# A helical minibinder against zebrafish cystatin 14b

A phenylalanine on one strand of cystatin 14b offers a binder an aromatic ring to lean against, at a site that also takes in helical leucines and loops bearing aspartates. The target is zebrafish cystatin 14b, tandem duplicate 2, or possibly one domain of it, and the binder is a helical protein of 77 residues. The structures and all effects on binding come from the scoring of predicted interfaces, and none has been measured.

Target sequence: MSEAKAGAWSNEAPVTLEVLKICLQVKETIQAKIPVNCDDFIPHTFRSQLVAGTNYLVKVFIAGDECAHVWIFQDLPCNGGKLTVPDVQFPKKFDDPLNLPKK

Starting binder: SNRMEEIRREMREFGLRFFKLIVEDMPEEVLKEAKREYEKFERKLEEAKSIKELFKIFNEGLSKFMEIYQRWEAANQ

Predicted structure:
Amino acid sequence: MSEAKAGAWSNEAPVTLEVLKICLQVKETIQAKIPVNCDDFIPHTFRSQLVAGTNYLVKVFIAGDECAHVWIFQDLPCNGGKLTVPDVQFPKKFDDPLNLPKK
Amino acid sequence: SNRMEEIRREMREFGLRFFKLIVEDMPEEVLKEAKREYEKFERKLEEAKSIKELFKIFNEGLSKFMEIYQRWEAANQ
């Protein structure tokens, strides 16, 4: 048996207002992990996975056709729903698929 | 090209969805500004003649939508 049962990752879909707000809450944290000036910050698509909390993998336009793939973890409500940003991959092309994070 | 037209269509579809998300609760006076910017965005996407232009228009347009949204949201705090 793997670790505690995790939900399946959703298919890549356009961001919802909820995901947009999550990205804006951690915008400065995300931008700090990108080694260039971020001309733009436009969350575009995402995937999510229920764990003990929720993992989000978000494609964010940063500069021109360059994107970042951002892993955001939202803790359970009983833990205050705290957001952390375990990983940011940059640069990515706009059409690079959102690949699952490696263990 | 077919790739350029595919990207234009995807940007138009995403732009509309994104616009609808951010304006849902806006009052009429703010909504008028947002609608004008959306109309400019849509027109520019239609007129673009390169993939590079499409990305420039897309990024600038959606950034403007986010700016309007954040300004309105801050005013309602």
């Amino acid at each position: 048996m793997s670790e505690a049962k995790a939900g399946a990752w959703s298919n890549e879909a356009p961001v919802t207002l909820e995901v947009l707000k999550i990205c804006l809450q951690v915008k400065e944290t995300i931008q700090a992990k990108i080694p260039v000036n971020c001309d733009d910050f436009i969350p575009h698509t995402f995937r999510s996975q229920l764990v003990a909390g929720t993992n989000y993998l978000v494609k964010v336009f940063i500069a021109g056709d360059e994107c970042a793939h951002v892993w955001i973890f939202q803790d359970l409500p009983c833990n205050g729903g705290k957001l952390t940003v375990p990983d940011v991959q940059f640069p990515k092309k706009f059409d690079d698929p959102l690949n699952l994070p490696k263990k | 090209s077919n790739r350029m037209e595919e990207i234009r269509r995807e940007m138009r579809e995403f732009g509309l969805r994104f616009f609808k998300l951010i304006v849902e609760d806006m009052p009429e006076e703010v909504l008028k500004e947002a609608k004008r910017e959306y109309e400019k965005f849509e027109r520019k996407l239609e007129e673009a003649k390169s993939i590079k232009e499409l990305f420039k228009i897309f990024n600038e347009g959606l950034s403007k939508f986010m700016e309007i949204y954040q300004r309105w949201e801050a005013a309602n705090q």

That phenylalanine is the target's F61, which the binder meets with F55 and F58. These belong to binder helix 3, which also reaches the target's D40, I42 and helix. Binder helix 1 runs from the target's F94 and D95, past H44, to the loop at P14 to T16. Each step mutates the running best, initially the starting binder, and is judged against it.

## The target's strands and flanking loops

The first step is F14→H + I51→V. The binder's F14, in helix 1, rests against the target's H44, while I51, in helix 3, has no lasting contact with the target. The pair is predicted to weaken binding, and the variant cannot be placed on the target with confidence. A more polar ring at position 14 may suit the site less well, but the valine could also disturb the binder's own packing.

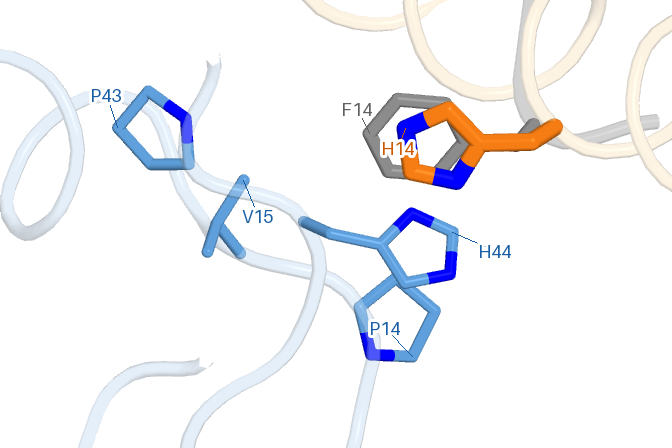
Binder mutation F14→H near the target's P14, V15, P43 and H44, with the old side chain in gray, the new one in orange and target residues in blue. Here and below, any dashes link polar atoms that lie close in one sampled model; the discussion ignores those that don't recur across predictions.

S63→D replaces a helix 3 serine that forms a hydrogen bond with the target's D40. Computed binding goes down sharply, and no reliable pose emerges. Serine can donate a hydrogen bond to a carboxylate, whereas aspartate normally cannot and brings a like charge, so repulsion is the probable cause.

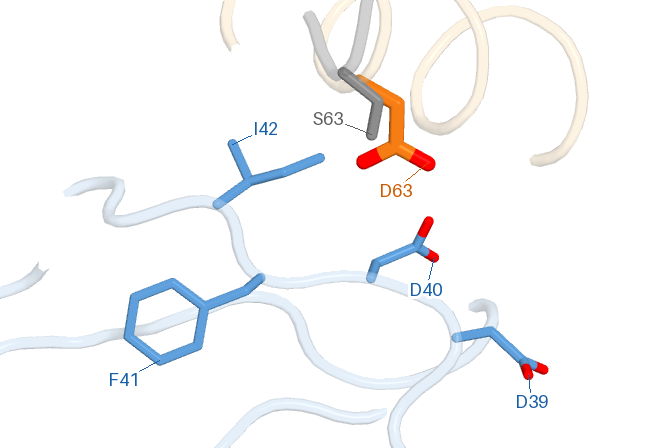
Binder mutation S63→D beside the target's D39, D40, F41 and I42.

In helix 1, L21→R changes a leucine lying against the target's T16 and L17. The variant is far inferior by the score, and its position on the target is uncertain. A long, charged side chain is presumably a poor partner for the nonpolar surface that leucine covers.

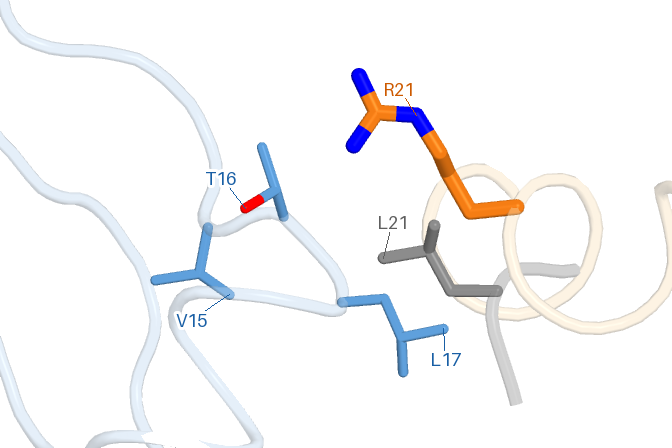
Binder mutation L21→R with the target's V15, T16 and L17.

N59→H + L62→K alters the middle of helix 3. The binder's N59 lies against the target's D40 and forms a hydrogen bond with the backbone of G64, while the binder's L62 covers the target's I42. Together they are predicted to impair binding severely, leaving no dependable model of the complex. Lysine may put a charge on a hydrophobic patch and histidine may miss the backbone bond, but their effects cannot be separated.

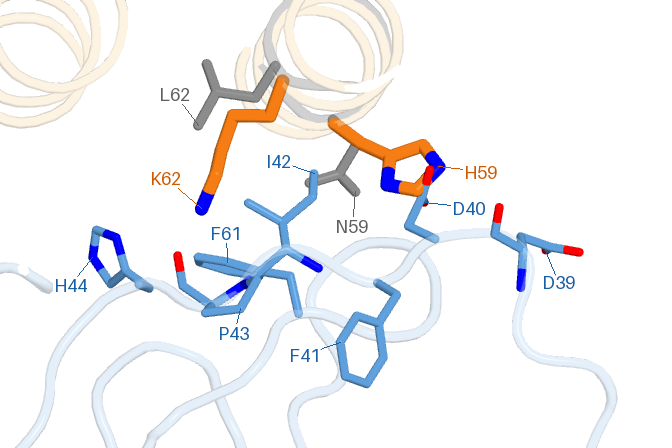
Binder mutations N59→H + L62→K, laid onto the earlier design's pose, near the target's D40, I42, P43, H44 and F61.

Farther along helix 3, R71→K exchanges an arginine that makes no consistent contact with the target. Computed binding is essentially unchanged. The lysine also stays clear of the target and preserves the charge, which probably explains the indifference. The starting binder remains the running best.

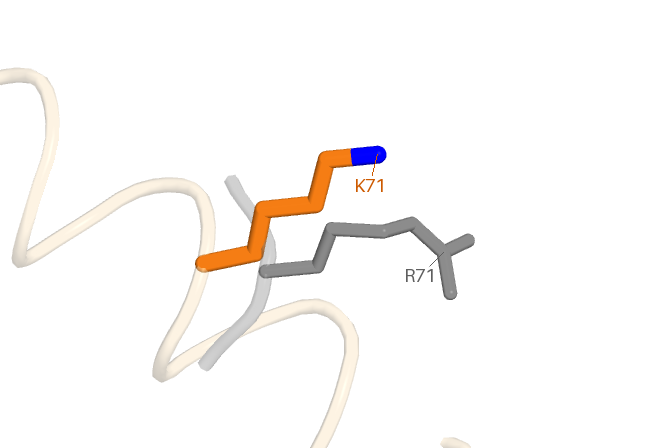
Binder mutation R71→K, with no target residue close enough to be drawn.

## The two binder helices across the site

R3→K + F14→T changes two residues in helix 1: R3, which forms a salt bridge with the target's D95, and F14, which meets the target's H44. This step is predicted to weaken binding. The binder's T14 still touches H44, but K3 finds no regular partner, and the binder's M66 loses the target's I42 and P43. Lysine evidently need not reproduce an arginine's salt bridge, although the smaller residue at position 14 may share responsibility for the decline.

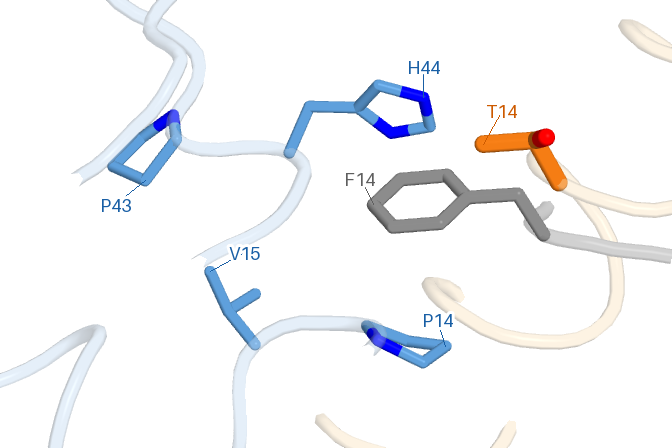
Binder mutation F14→T near the target's P14, V15, P43 and H44.

The binder's F18, in helix 1, sits against the target's L20, and F18→W enlarges its ring. The result is inferior by the score, with no trustworthy pose. The indole may be too bulky for the space beside that leucine.

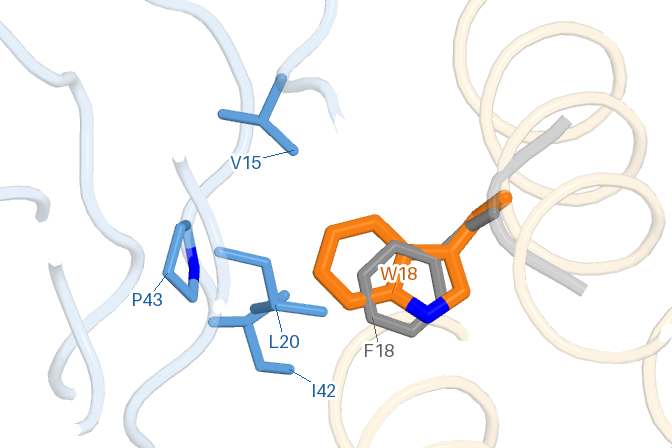
Binder mutation F18→W among the target's V15, L20, I42 and P43.

N59→F puts an aromatic ring in place of the binder asparagine that touches the target's D40 and bonds to the G64 backbone. Computed binding goes down. The new ring reaches the target's F61, but the asparagine's contacts disappear. The binder's F55 also loses the target's D65, and its M66 loses P43. Added hydrophobic contact apparently does not repay the loss of a well-placed polar group.

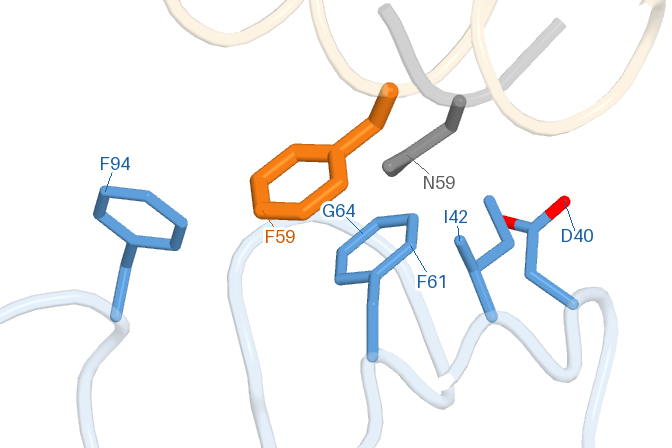
Binder mutation N59→F with the target's D40, I42, F61, G64 and F94.

Toward the end of helix 3, Y69→I replaces a tyrosine resting on L17 of the target's helix. The mutation is predicted to impair binding. Isoleucine only grazes the target's L20, which suggests that a short, branched side chain cannot span the gap.

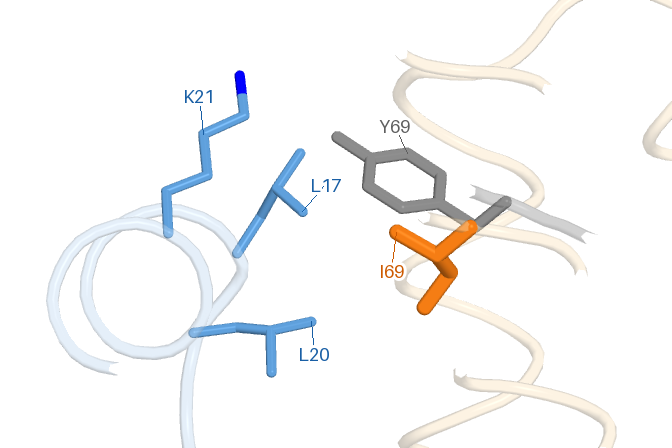
Binder mutation Y69→I facing the target's L17, L20 and K21.

F18→L + L21→Q alters neighboring turns of helix 1, where the binder's F18 meets the target's L20 and the binder's L21 meets T16 and L17. This variant is inferior by the score, and its docking is unresolved. A polar residue at position 21 may be unwelcome, as arginine seems to be, though the leucine at position 18 could contribute.

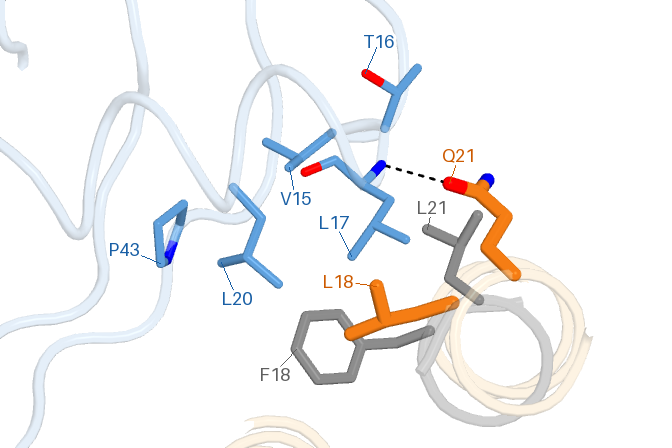
Binder mutations F18→L + L21→Q near the target's V15, T16, L17, L20 and P43.

In helix 3, F58→W + S63→E changes the binder's ring against the target's F61 and its hydrogen bond to D40. Computed binding falls steeply, and the complex has no convincing arrangement. Glutamate plausibly repeats the charge conflict of aspartate at position 63, so the step says little about tryptophan on its own.

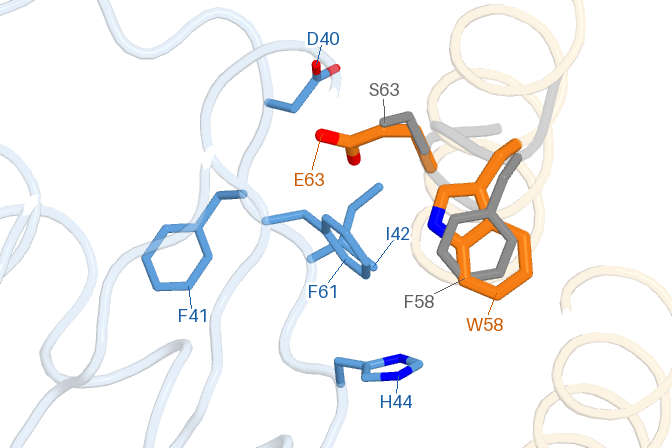
Binder mutations F58→W + S63→E beside the target's D40, F41, I42, H44 and F61.

## In and around the hydrophobic center

I57→V removes a methyl group from a helix 3 residue that has no stable contact with the target. It is predicted to strengthen binding, and the variant becomes the running best. Valine makes no steady contact either, so the interface does not explain the gain. A subtle adjustment within the binder is one possibility.

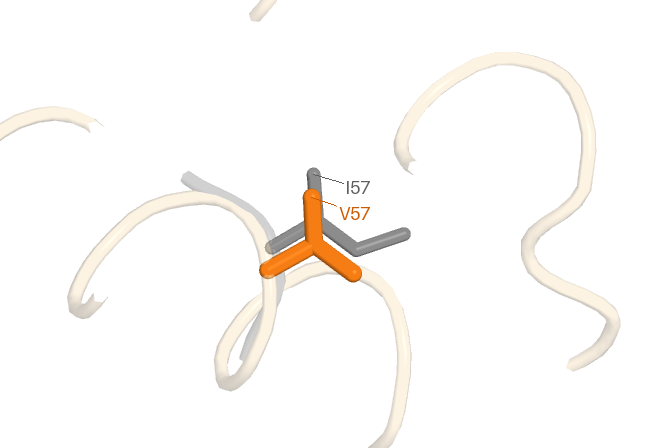
Binder mutation I57→V, with no target residue near enough to be shown.

On this new background, I7→F replaces the helix 1 isoleucine that lies against the target's F94. The variant is much inferior by the score. Phenylalanine still meets F94, and the contacts give no clear reason for the loss, though the larger ring may fit awkwardly.

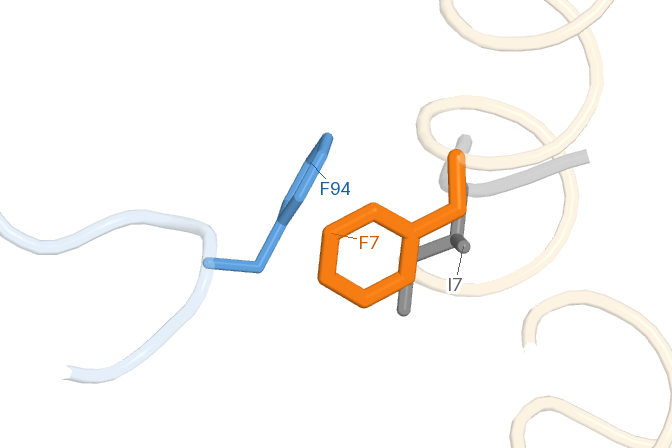
Binder mutation I7→F next to the target's F94.

L62→W places a large aromatic group where the binder's leucine covers the target's I42. The mutation is predicted to weaken binding greatly, and no pose can be assigned with assurance. Since both side chains are hydrophobic, crowding against the target's strand is the likelier explanation.

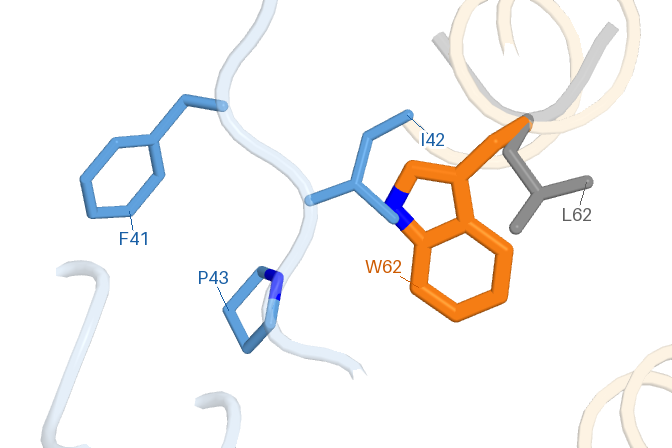
Binder mutation L62→W near the target's F41, I42 and P43.

## The proline loop and the target's helix

R17→H changes the helix 1 arginine that leans on the target's P14. Computed binding goes up substantially, and the mutation joins V57 in the running best. Histidine keeps the proline contact and adds a hydrogen bond to the backbone of the target's V15, while the binder's F14 gains contact with both P14 and V15. The compact ring probably lets helix 1 settle more closely against this loop.

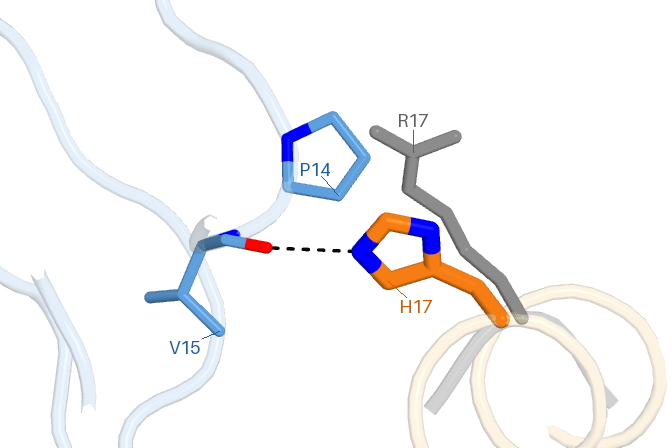
Binder mutation R17→H at the target's P14 and V15.

F55→D + Y69→M acts at both ends of helix 3. The binder's F55 nestles among the target's F61, G64, D65 and F94, and its Y69 touches L17. The combination is predicted to impair binding heavily. The binder's M69 spreads over the target's L17, L20, K21 and L24, and its F18, L21 and M66 gain contacts with the target's I42, L20 and P43, respectively. Its D55, however, holds on to nothing, its R3 loses the salt bridge, and its F14 leaves the target's P14 and V15. Replacing an aromatic anchor with an acid near the target's D65 is the likely cause, although neither mutation is tested alone.

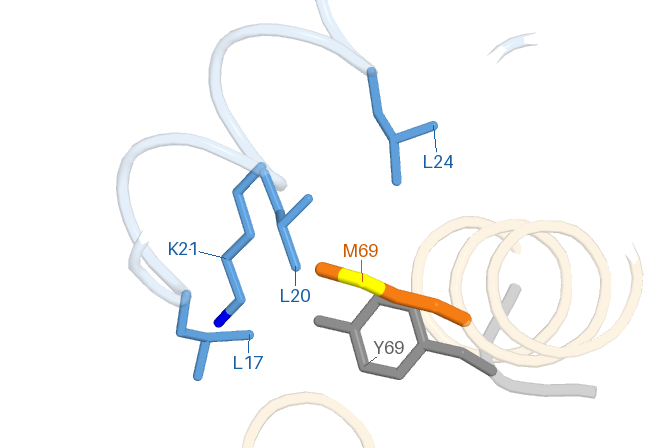
Binder mutation Y69→M along the target's L17, L20, K21 and L24.

F18→M + M66→I involves both helices. In the running best, the binder's F18 touches the target's L20, and its M66 touches L20 and L24. The pair is superior by the score, and both mutations are carried forward. The binder's M18 retains the L20 contact, while its I66 sits between the target's L24 and I42. A flexible methionine and a compact isoleucine may fill this region more neatly, but the credit belongs to them jointly.

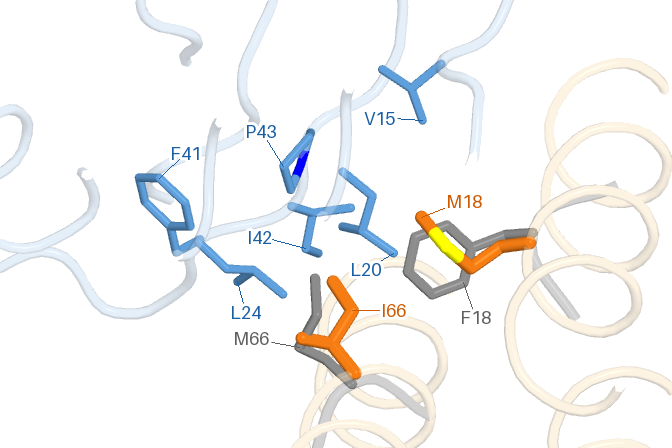
Binder mutations F18→M + M66→I among the target's V15, L20, L24, F41, I42 and P43.

I66→A trims the newly installed binder isoleucine, which touches the target's L24 and I42, to a methyl group. Computed binding drops a long way. Alanine maintains neither contact, and the binder's F14, M18 and Y69 lose the target's P14, L20 and L24, respectively. Hydrophobic bulk at position 66 thus appears to help seat both helices.

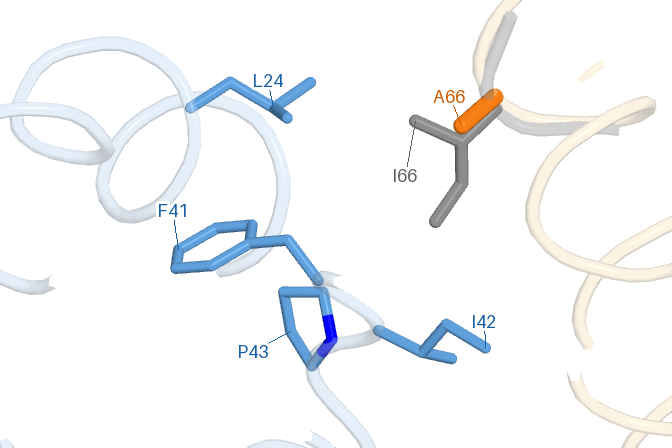
Binder mutation I66→A near the target's L24, F41, I42 and P43.

E73→M replaces a glutamate near the end of helix 3 that only brushes the target's K21. The score leaves the variant about level with the running best, so it is not retained. Methionine forms no persistent contact, and the glutamate's marginal one seems to contribute little.

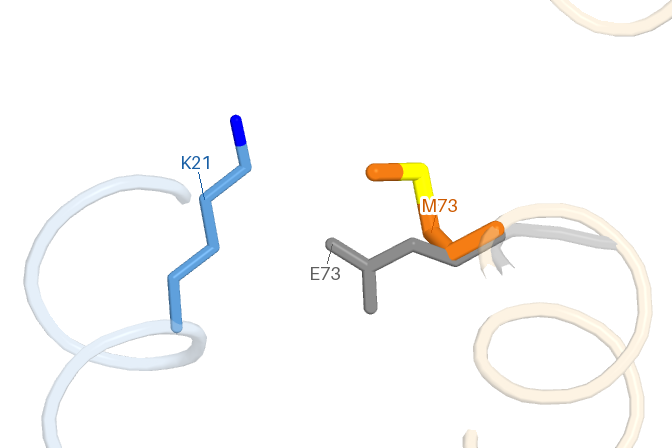
Binder mutation E73→M near the target's K21.

## What the site favors

The best design overall carries R17→H + F18→M + I57→V + M66→I. It is far superior to the starting binder by the score, and its interface is modelled with confidence.

Final binder: SNRMEEIRREMREFGLHMFKLIVEDMPEEVLKEAKREYEKFERKLEEAKSIKELFKVFNEGLSKFIEIYQRWEAANQ

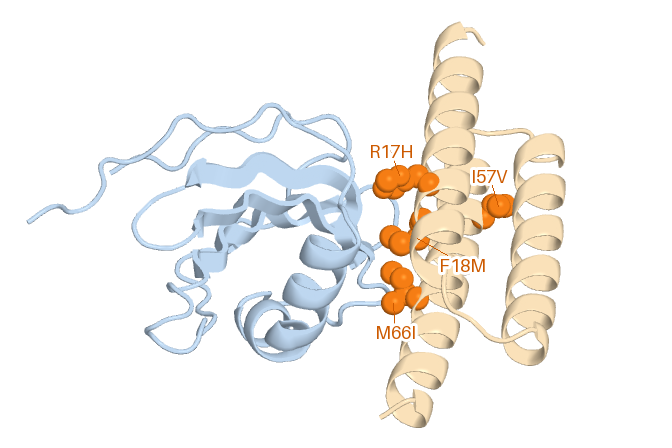
The whole final complex, with the target in pale blue, the binder in pale orange and side chains that differ from the start as orange spheres.

The predictions favor a hydrophobic center built from side chains of well-matched size. Binder F55 and F58 present aromatic rings to the target's F61, while binder L62 and I66 cover the target's I42. Along the target's helix, binder M18 meets L20, binder I66 and Q70 meet L24, and the long ring of binder Y69 spans L17 and L24. Binder I7 supplies an aliphatic partner for the target's F94, binder L21 rests on T16, and binder F14 lies across P14, V15 and H44.

Around this center, the models favor precisely placed polar groups: binder H17 for the target's V15 backbone, N59 for the G64 backbone and S63 for D40, with R3 forming a salt bridge to D95. Away from the interface, valine is preferred at binder position 57 for reasons that remain unclear.

The predictions argue against an acid at binder position 63 and probably at 55, arginine at 21, and phenylalanine in place of the hydrogen-bonding asparagine at 59. They also disfavor extra bulk, whether phenylalanine at 7 or tryptophan at 18 or 62, and side chains too short to reach the target, such as alanine at 66 or isoleucine at 69.